Mutating a minibinder against a bacterial mycothiol maleylpyruvate isomerase domain protein

The starting design is a 74-residue minibinder with no reliably predicted position on its target, a bacterial mycothiol maleylpyruvate isomerase N-terminal domain-containing protein. All structures and effects here come from comparing computed models, and none is measured. Each mutant is built on the best design so far and judged against it.

Target sequence: MAVDYRGLVDDLEGEHRDLEQVLASLGPDDWERDSHAPGWKVRDQCAHLAYIDEVAAIGLRDVEAFKQSMAEQDGLKYLERNRARSHEDLLNWWREASSGLIRDARPVDPKARLPWYGPDMSASSYITARLMETWSHGLDIVDVVPAERPDTDRIRHVCMIGVQTRKFSYINRGLEPNDEPVFLDLTLPSGAHWTNGAPDAPSRITGPASHFCRVAAQRRHLADTALVVEGEAAQSWMDIAQTFAGPPGQGRKPGQFPGENEGDPS

Starting design: MSEEKLEELESILEFLAFLFFDFILEMEMPYAKENPDDPDFLKEDFKEMLEHFQKVYQLLKESFKEEFDKLKEE

In silico complex, binder last:
């Protein structure tokens, strides 16, 4: 099945638009709140997204400029930009970076090989990664401020990343992958079903797609969700799921988000 | 189907490599805020994270090796 690159870029733009509404609604004190990511304030979440969107946009449009940006990057450059800006300037930086990323992404061949800090990548992988990160860091903001960001069916992209990173999640912890089939039957925000795997698999995960994505991104503990997990393979996976590259994450604690586990049969 | 599976496996590896850099920045920002004068703060953390990622990346490639070899023979 061919990748719908235009639709993927449109979905990233939609995710940007919804996050912009959240950020534009915040008062000065909200920007200084600690997020649930240790050491990260709301302002730090926004600055991170702005910076990576800026770097990704360079990679989309100009290989030589990307290489120059790598040579100029040092460990304090990111912090100096964040420290030097008012929350209003920081929001405007993010607006410019996110809109620039969309502009630079639209004319690109989805299979173009783009530079990054490792192997070259497809444009589709670039945009998919930015969509998941915009959603995930956006959730870190929304979880600590008095604002709402309803999920949309765009999270189906995060569902697929959760599936694709299943084997990585085990290997990252030094575990033997449990590759027994698991059927996913998740309900997207529109009410549409998103399914993956063989329907007759002995293990399954059912429930809100938004909850599956939060567990996979380690933004919720499974006990704080309405997911129904059946079978040892599904439970094993949900205990260690991780959609980001890096050492094993600590995730969130059970009970940290009470009341979100509606429909728990226990 | 064989070619689509190979592209899927390659995309997974590319995606993880992309997010490795994103993760390095996530780890370094708190440290740099607490240690603004440390000229080597990236050196030690970066070595440990790079070694971890290289090990995991290699194990993941080996785990997919049988699938890649089967697809090439089909």
């Amino acid at each position: 099945m061919a990748v719908d690159y235009r639709g993927l870029v449109d979905d990233l733009e939609g995710e940007h638009r919804d996050l912009e509404q959240v950020l534009a609604s915040l008062g000065p004190d909200d920007w200084e709140r600690d997020s649930h990511a240790p050491g990260w304030k709301v302002r730090d979440q926004c600055a991170h997204l702005a910076y990576i969107d800026e770097v990704a946009a360079i990679g989309l449009r100009d290989v030589e400029a990307f290489k120059q940006s790598m040579a100029e990057q040092d460990g304090l450059k990111y912090l100096e930009r964040n420290r030097a800006r008012s929350h209003e300037d920081l929001l405007n930086w993010w607006r410019e970076a996110s809109s620039g990323l969309i502009r630079d992404a639209r004319p690109v061949d989805p299979k173009a090989r783009l530079p990054w800090y490792g192997p070259d990548m497809s444009a589709s992988s670039y945009i998919t990664a930015r969509l998941m990160e915009t959603w995930s860091h956006g959730l870190d903001i929304v979880d600590v401020v008095p604002a709402e960001r309803p999920d949309t069916d765009r999270i189906r992209h995060v569902c697929m990343i959760g599936v694709q990173t299943r084997k990585f999640s085990y290997i990252n912890r030094g575990l033997e992958p449990n590759d027994e089939p698991v059927f996913l039957d998740l309900t997207l925000p529109s009410g549409a079903h998103w399914t993956n795997g063989a329907p007759d698999a002995p293990s399954r995960i059912t429930g809100p797609a938004s909850h599956f994505c939060r567990v996979a991104a380690q933004r919720r503990h499974l006990a704080d969700t309405a997911l129904v997990v059946e079978g040892e393979a599904a439970q094993s996976w949900m205990d260690i799921a991780q959609t980001f590259a890096g050492p094993p994450g600590q995730g969130r604690k059970p009970g940290q988000f009470p009341g979100e586990n509606e429909g728990d049969p226990s | 189907m064989s070619e689509e599976k190979l592209e899927e496996l390659e995309s997974i590896l590319e995606f993880l490599a992309f997010l490795f850099f994103d993760f390095i920045l996530e780890m370094e920002m708190p440290y740099a805020k607490e240690n603004p004068d440390d000229p080597d703060f990236l050196k030690e953390d970066f070595k440990e994270m790079l070694e971890h990622f290289q090990k995991v990346y290699q194990l993941l490639k080996e785990s997919f090796k049988e699938e890649f070899d089967k697809l090439k023979e089909e």

The short version for L60K: likely worse binding. The mutation replaces a hydrophobic side chain in the binder's second helix with a charged one. Neither version docks convincingly, so there are no contacts to explain the difference. Leu60 stays.

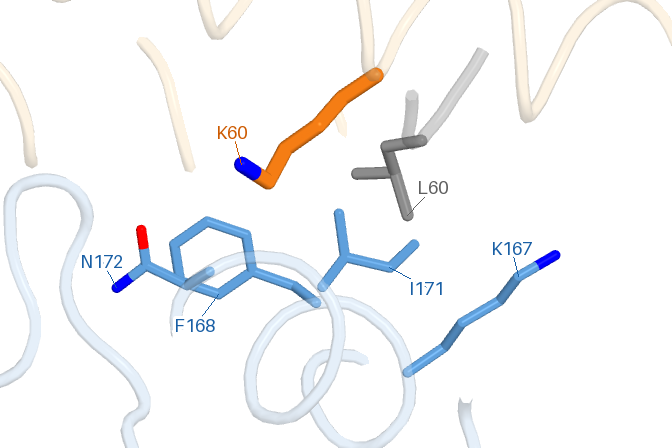
L60K beside target Lys167, Phe168, Ile171 and Asn172, with the old side chain gray, the new one orange and target residues blue. The close-ups each come from a single predicted structure, whose polar contacts are dashed; some don't hold up in repeat predictions, and the text doesn't count them.

According to the structural model, P30R increases binding. The binder now takes a definite position, with Arg30 in its first helix hydrogen bonding to the backbone of target Pro38. That bond may help, as may removing a proline, which cannot donate a backbone hydrogen bond within a helix. This mutant becomes the best design so far.

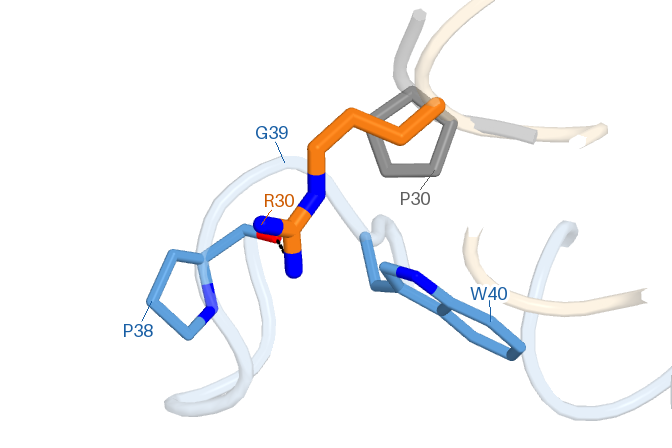
P30R with target Pro38, Gly39 and Trp40.

V56H on the target: probable severe impairment. Val56, in the binder's second helix, nestles against target Phe168, Ile171 and Asn172. With histidine there, the model can no longer place the binder with confidence. A larger, polar ring presumably fits this mostly hydrophobic patch poorly, and valine is kept.

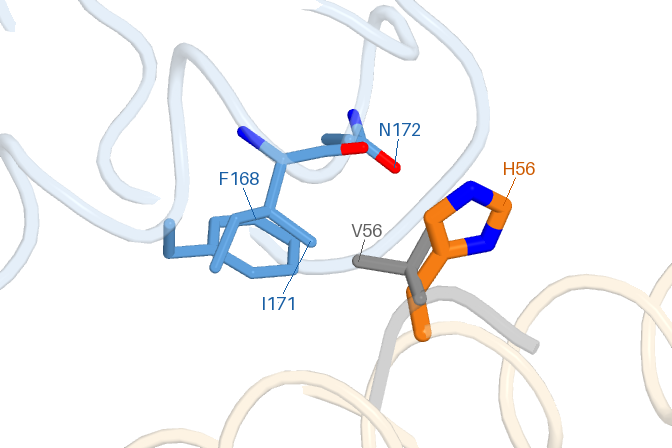
V56H with target Phe168, Ile171 and Asn172.

Incorporating E26M is expected to leave affinity about the same. Glu26, in the binder's first helix, touches target Trp40 and hydrogen bonds to His137, but lies near the like-charged Glu133. Methionine gives up both the bond and the repulsion, resting against target Trp40, His48 and His137. These effects may cancel, and the mutation is not adopted.

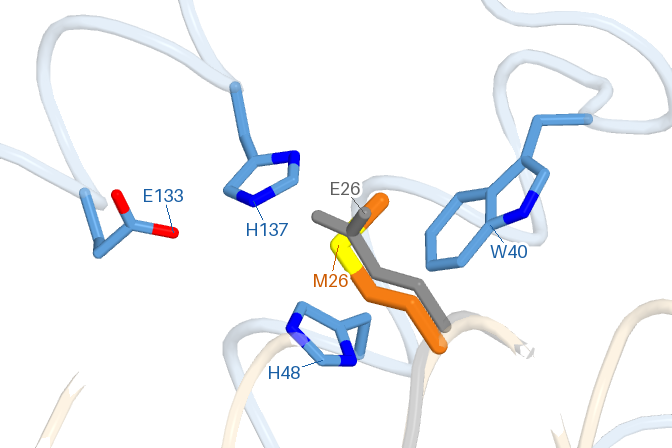
E26M with target Trp40, His48, Glu133 and His137.

Under the combined F15K, F18Y and F53Q mutations, the predicted interaction is strongly disfavoured. In the binder's first helix, Phe15 had covered target Thr128, Ala129, Ile161 and Thr165, while Phe18 sat among Ile52, Trp116, Met121, Tyr126, Ala129 and Arg130. Phe53, in the second helix, met target Ala245. The mutant has no dependable docking position. Adding charge or polarity at these packed sites is a plausible cause, though no single mutation can be blamed. All are discarded.

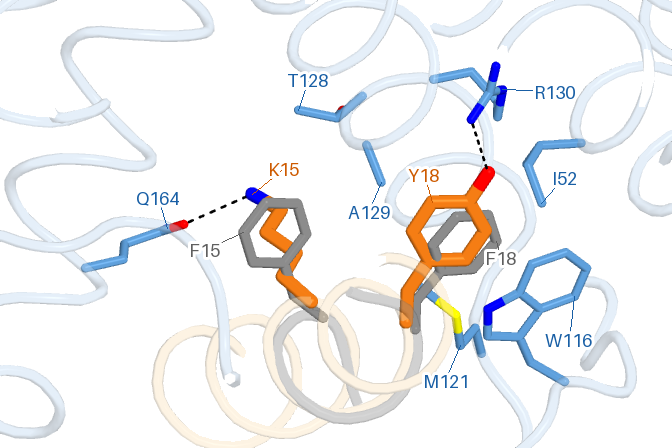
F18Y and F15K with target Ile52, Trp116, Met121, Thr128, Ala129, Arg130 and Gln164.

The short version for K33N: likely much better binding. Lys33, in the binder's first helix, forms a salt bridge with target Asp44. Asparagine hydrogen bonds to the same residue, and binder Arg30 now settles against target Pro38. Trading away a salt bridge can pay, perhaps here because a shorter, less flexible side chain lets the helix seat more closely. Asn33 joins Arg30 in the best design so far.

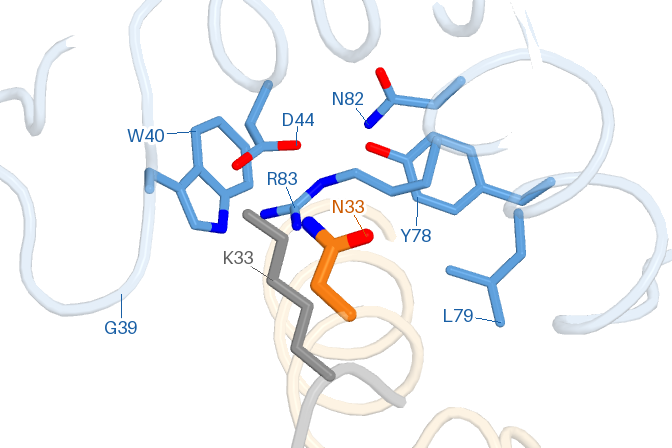
K33N with target Gly39, Trp40, Asp44 and Arg83.

According to the structural model, E67D decreases binding. Glu67, in the binder's second helix, makes a salt bridge to target Lys167, whereas aspartate keeps no lasting contact. The charge is unchanged, so the missing methylene probably leaves it too short to reach. Glu67 is retained.

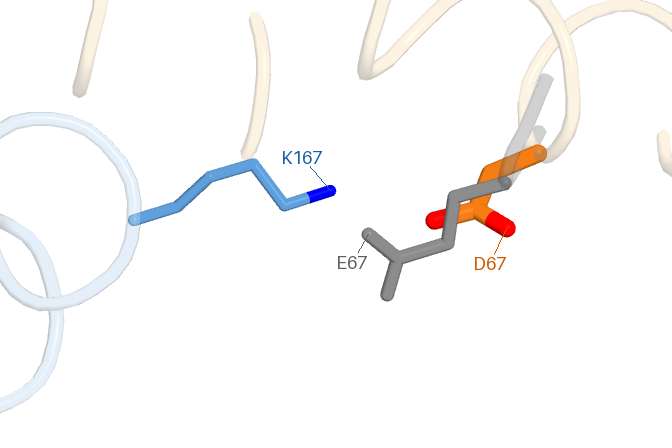
E67D with target Lys167.

L19Y on the target: probable impairment. Leu19, in the binder's first helix, lies against target Met132 and Glu133. Tyrosine keeps these contacts and adds Ala129, but binder Phe15 loses Ala129 and gains Ser125. The bulky ring may be crowding its neighbour, which would offset the extra contact. The mutation is dropped.

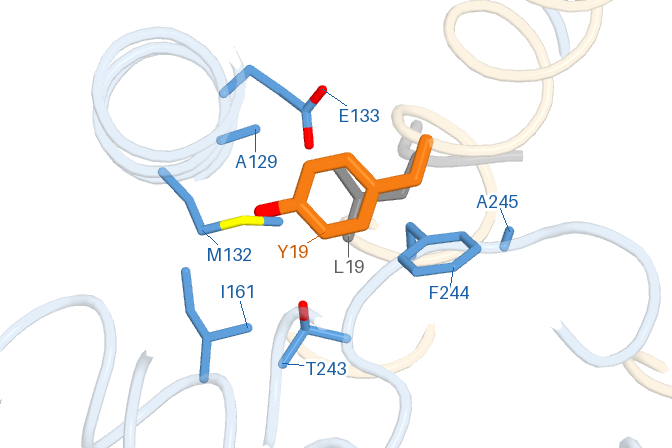
L19Y with target Ala129, Met132, Glu133 and Phe244.

Incorporating V56Q is predicted to reduce affinity sharply. Glutamine loses valine's contact with target Phe168 and only grazes Ile171 and Asn172. Binder His52 also loses its hydrogen bond to target Asn172 and its contact with Pro247. As with histidine, a larger polar group seems a poor match for this patch, so Val56 stays.

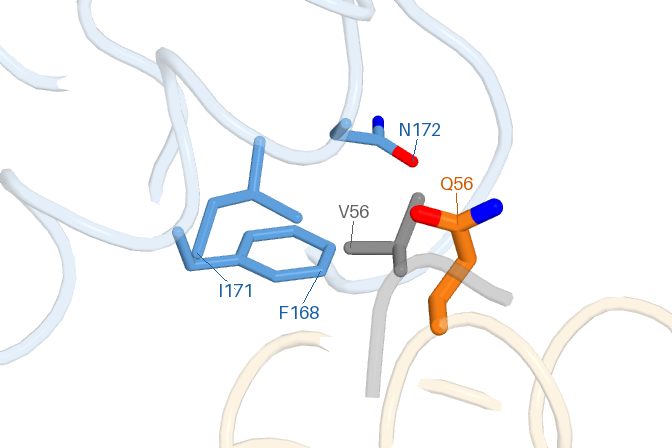
V56Q with target Phe168, Ile171 and Asn172.

Under the E26D mutation, the modelled interaction is disfavoured. Aspartate stays against target Trp40 and forms hydrogen bonds with Trp40 and His48, but loses the bond to His137 despite escaping the repulsion from Glu133. Since the tolerated methionine also reaches His137, length may matter more than charge at this binder position. Glu26 remains.

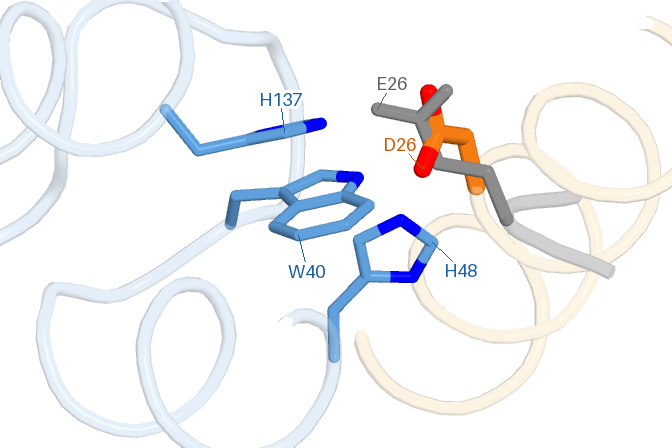
E26D with target Trp40, His48 and His137.

The short version for F18V, M29L and P39N together: likely much worse binding. Binder Val18 keeps target Trp116, Met121 and Ala129 but loses Tyr126, Arg130 and the backbone hydrogen bond with Trp116. In the same helix, Leu29 adds target Asp44 and Leu79 to methionine's Trp40 and Tyr78. Asn39, in the binder's loop, touches target Leu76 as proline did. An underfilled pocket at position 18 is the natural suspect, but it is not tested alone. None is carried forward.

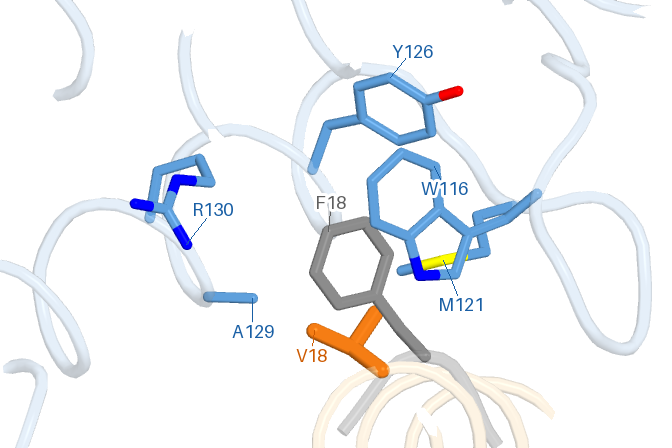
F18V with target Trp116, Met121, Tyr126, Ala129 and Arg130.

According to the structural model, V56L greatly decreases binding. Leucine still meets target Phe168 and Asn172 but misses Ile171. Along the binder helix, His52 loses its bond to target Asn172, Leu59 leaves Ile171 and Leu60 leaves Lys167. Hydrophobicity alone is evidently not enough. Histidine, glutamine and leucine are all larger than valine, suggesting a tight space where extra bulk displaces the helix. Valine is kept.

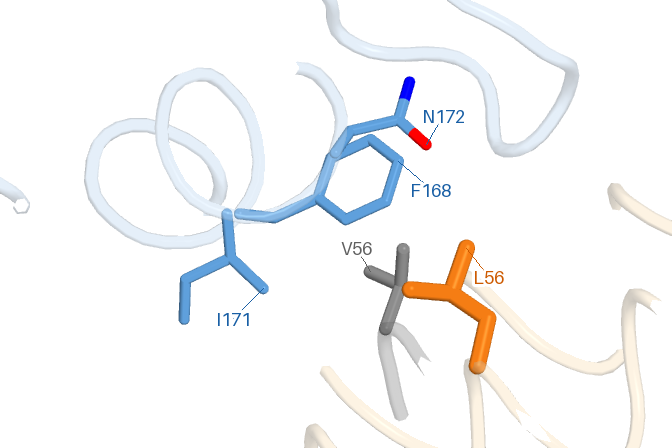
V56L with target Phe168, Ile171 and Asn172.

I12R on the target: probable impairment. Both side chains, in the binder's first helix, touch target Gln164, and arginine finds no charged partner. Elsewhere, binder Pro39 leaves target Leu76 and the backbone of binder Leu25 bonds to target Tyr78. These shifts do not clearly explain the result. Ile12 stays.

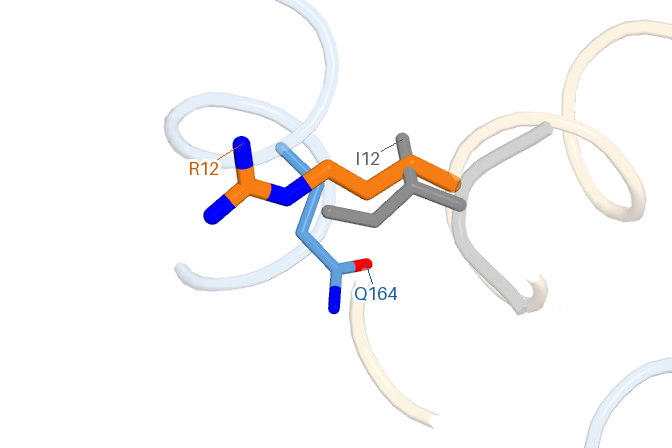
I12R with target Gln164.

Incorporating E28R is expected to boost affinity. Glu28, in the binder's first helix, has no persistent target contact, while arginine reaches target Gly75. Binder Glu14, Leu19 and Phe23 gain contacts with target Ser125, Phe244 and Ala245 respectively, though binder Asp22 loses His48 and Glu133. The benefit may come from a small reseating of the helix as much as from arginine's own contact. Arg28 enters the best design so far.

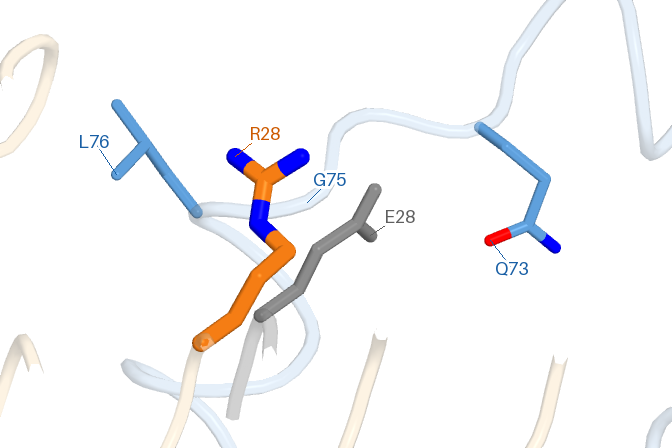
E28R with target Gln73, Gly75 and Leu76.

Under the F21M mutation, the predicted interaction is strongly disfavoured. Phe21, in the binder's first helix, fits against target Ile52, Trp116 and Tyr117. Methionine keeps the aromatic partners but loses Ile52, and binder Glu14 loses its hydrogen bonds to target Ser122. A flexible chain probably cannot fill this site as a broad, rigid ring does. Phe21 is retained.

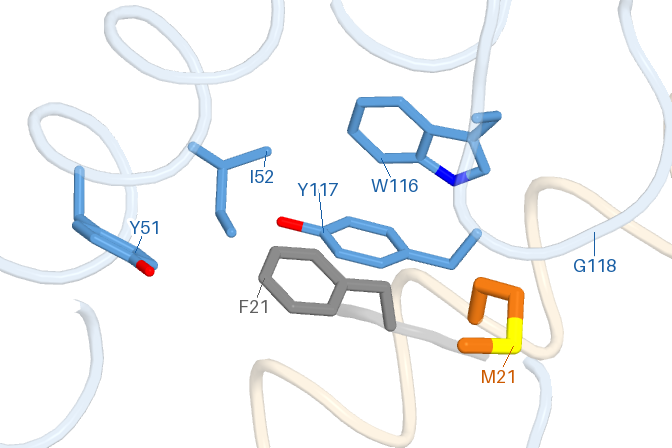
F21M with target Tyr51, Ile52, Trp116 and Tyr117.

The short version for L60Y: likely much worse binding. Binder Leu60 lies against target Lys167, Phe168 and Ile171, and tyrosine loses Ile171. Binder Glu14 and Phe23 also give up their contacts with target Ser125 and Ala245. Taken with the lysine mutant, this suggests a preference for a medium-sized, wholly nonpolar side chain. Leucine stays.

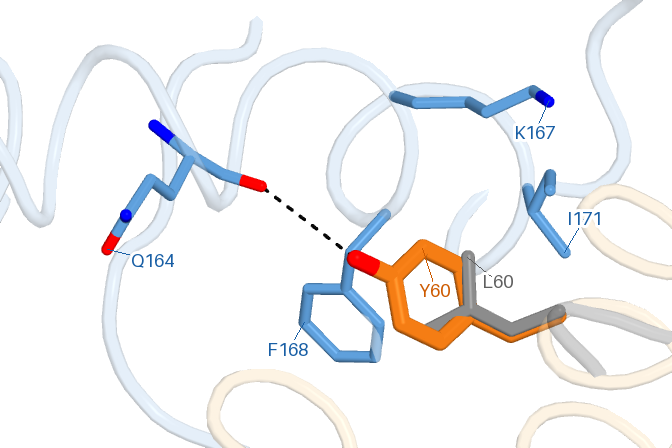
L60Y with target Gln164, Lys167, Phe168 and Ile171.

According to the structural model, F21P greatly decreases binding. Proline keeps only target Tyr117, and binder Phe18 loses target Ile52. Binder Glu14 again loses hydrogen bonding to target Ser122. Proline may distort the helix, but the methionine result suggests that losing the ring is costly in itself. The mutation is rejected.

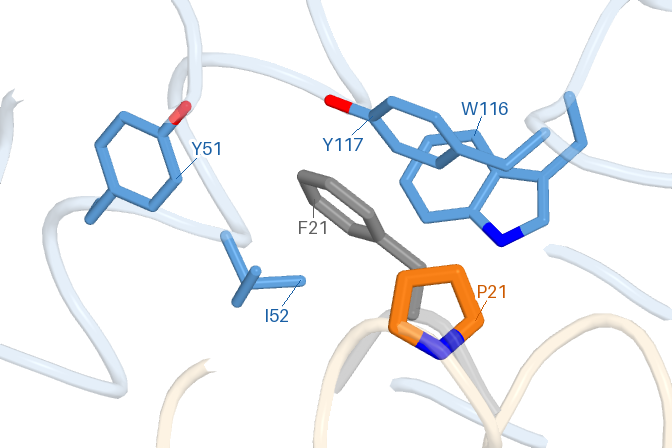
F21P with target Tyr51, Ile52, Trp116 and Tyr117.

L19T, L25A and M29I together on the target: probable improvement. All lie in the binder's first helix. Thr19 keeps target Phe244, leaves Glu133 and hydrogen bonds to the backbone of Ala245. Ala25 gives up leucine's packing against target Tyr51 and Tyr78, only brushing His48, Tyr51 and Ile52. Ile29 keeps target Trp40, Asp44 and Leu79 and exchanges Tyr78 for His48. Binder Asp22 regains its hydrogen bond to target His48. Smaller side chains may let the helix settle in, but the credit cannot be divided. All three are kept.

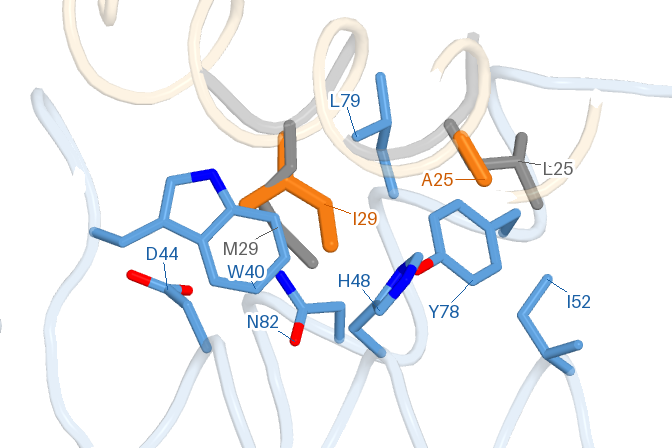
M29I and L25A with target Trp40, Asp44, His48, Ile52, Tyr78 and Leu79.

That mutant is the best design overall, carrying L19T, L25A, E28R, M29I, P30R and K33N. It is predicted to bind far better than the start, with a confidently modelled interface.

Final design: MSEEKLEELESILEFLAFTFFDFIAEMRIRYANENPDDPDFLKEDFKEMLEHFQKVYQLLKESFKEEFDKLKEE

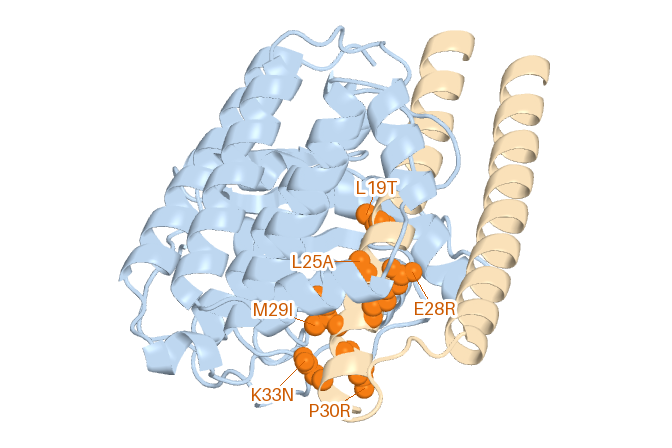
The whole final complex, with the target pale blue, the binder pale orange and side chains that differ from the start as orange spheres.

For this target, the predictions favour an aromatic core on the binder's first helix. Phe21 suits target Tyr51, Ile52, Trp116 and Tyr117. Phe18, near target Trp116 and Tyr126, and Phe15, near Thr128 and Ile161, also look important, though they were changed only in combinations. On the second helix, the target's Phe168 and Ile171 patch favours compact valine at binder position 56 and leucine at 60.

Around that core, the models favour polar side chains of the right length: asparagine at binder position 33 for target Asp44 and Arg83, and glutamate at 67 for target Lys167. Binder Glu14 and Asp22 form modelled salt bridges with target Arg113 and Arg130, and binder His52 bonds to target Asn172. Position 26 accepts glutamate or methionine. Arginine is favoured at 30 and 28, although Arg28 has no steady contact in the final model. Thr19, Ala25 and Ile29 are supported as a set.

The predictions argue against enlarging binder positions 19 or 56, putting lysine or tyrosine at 60 or arginine at 12, removing the ring at 21, shortening the glutamates at 26 and 67, and leaving proline at 30.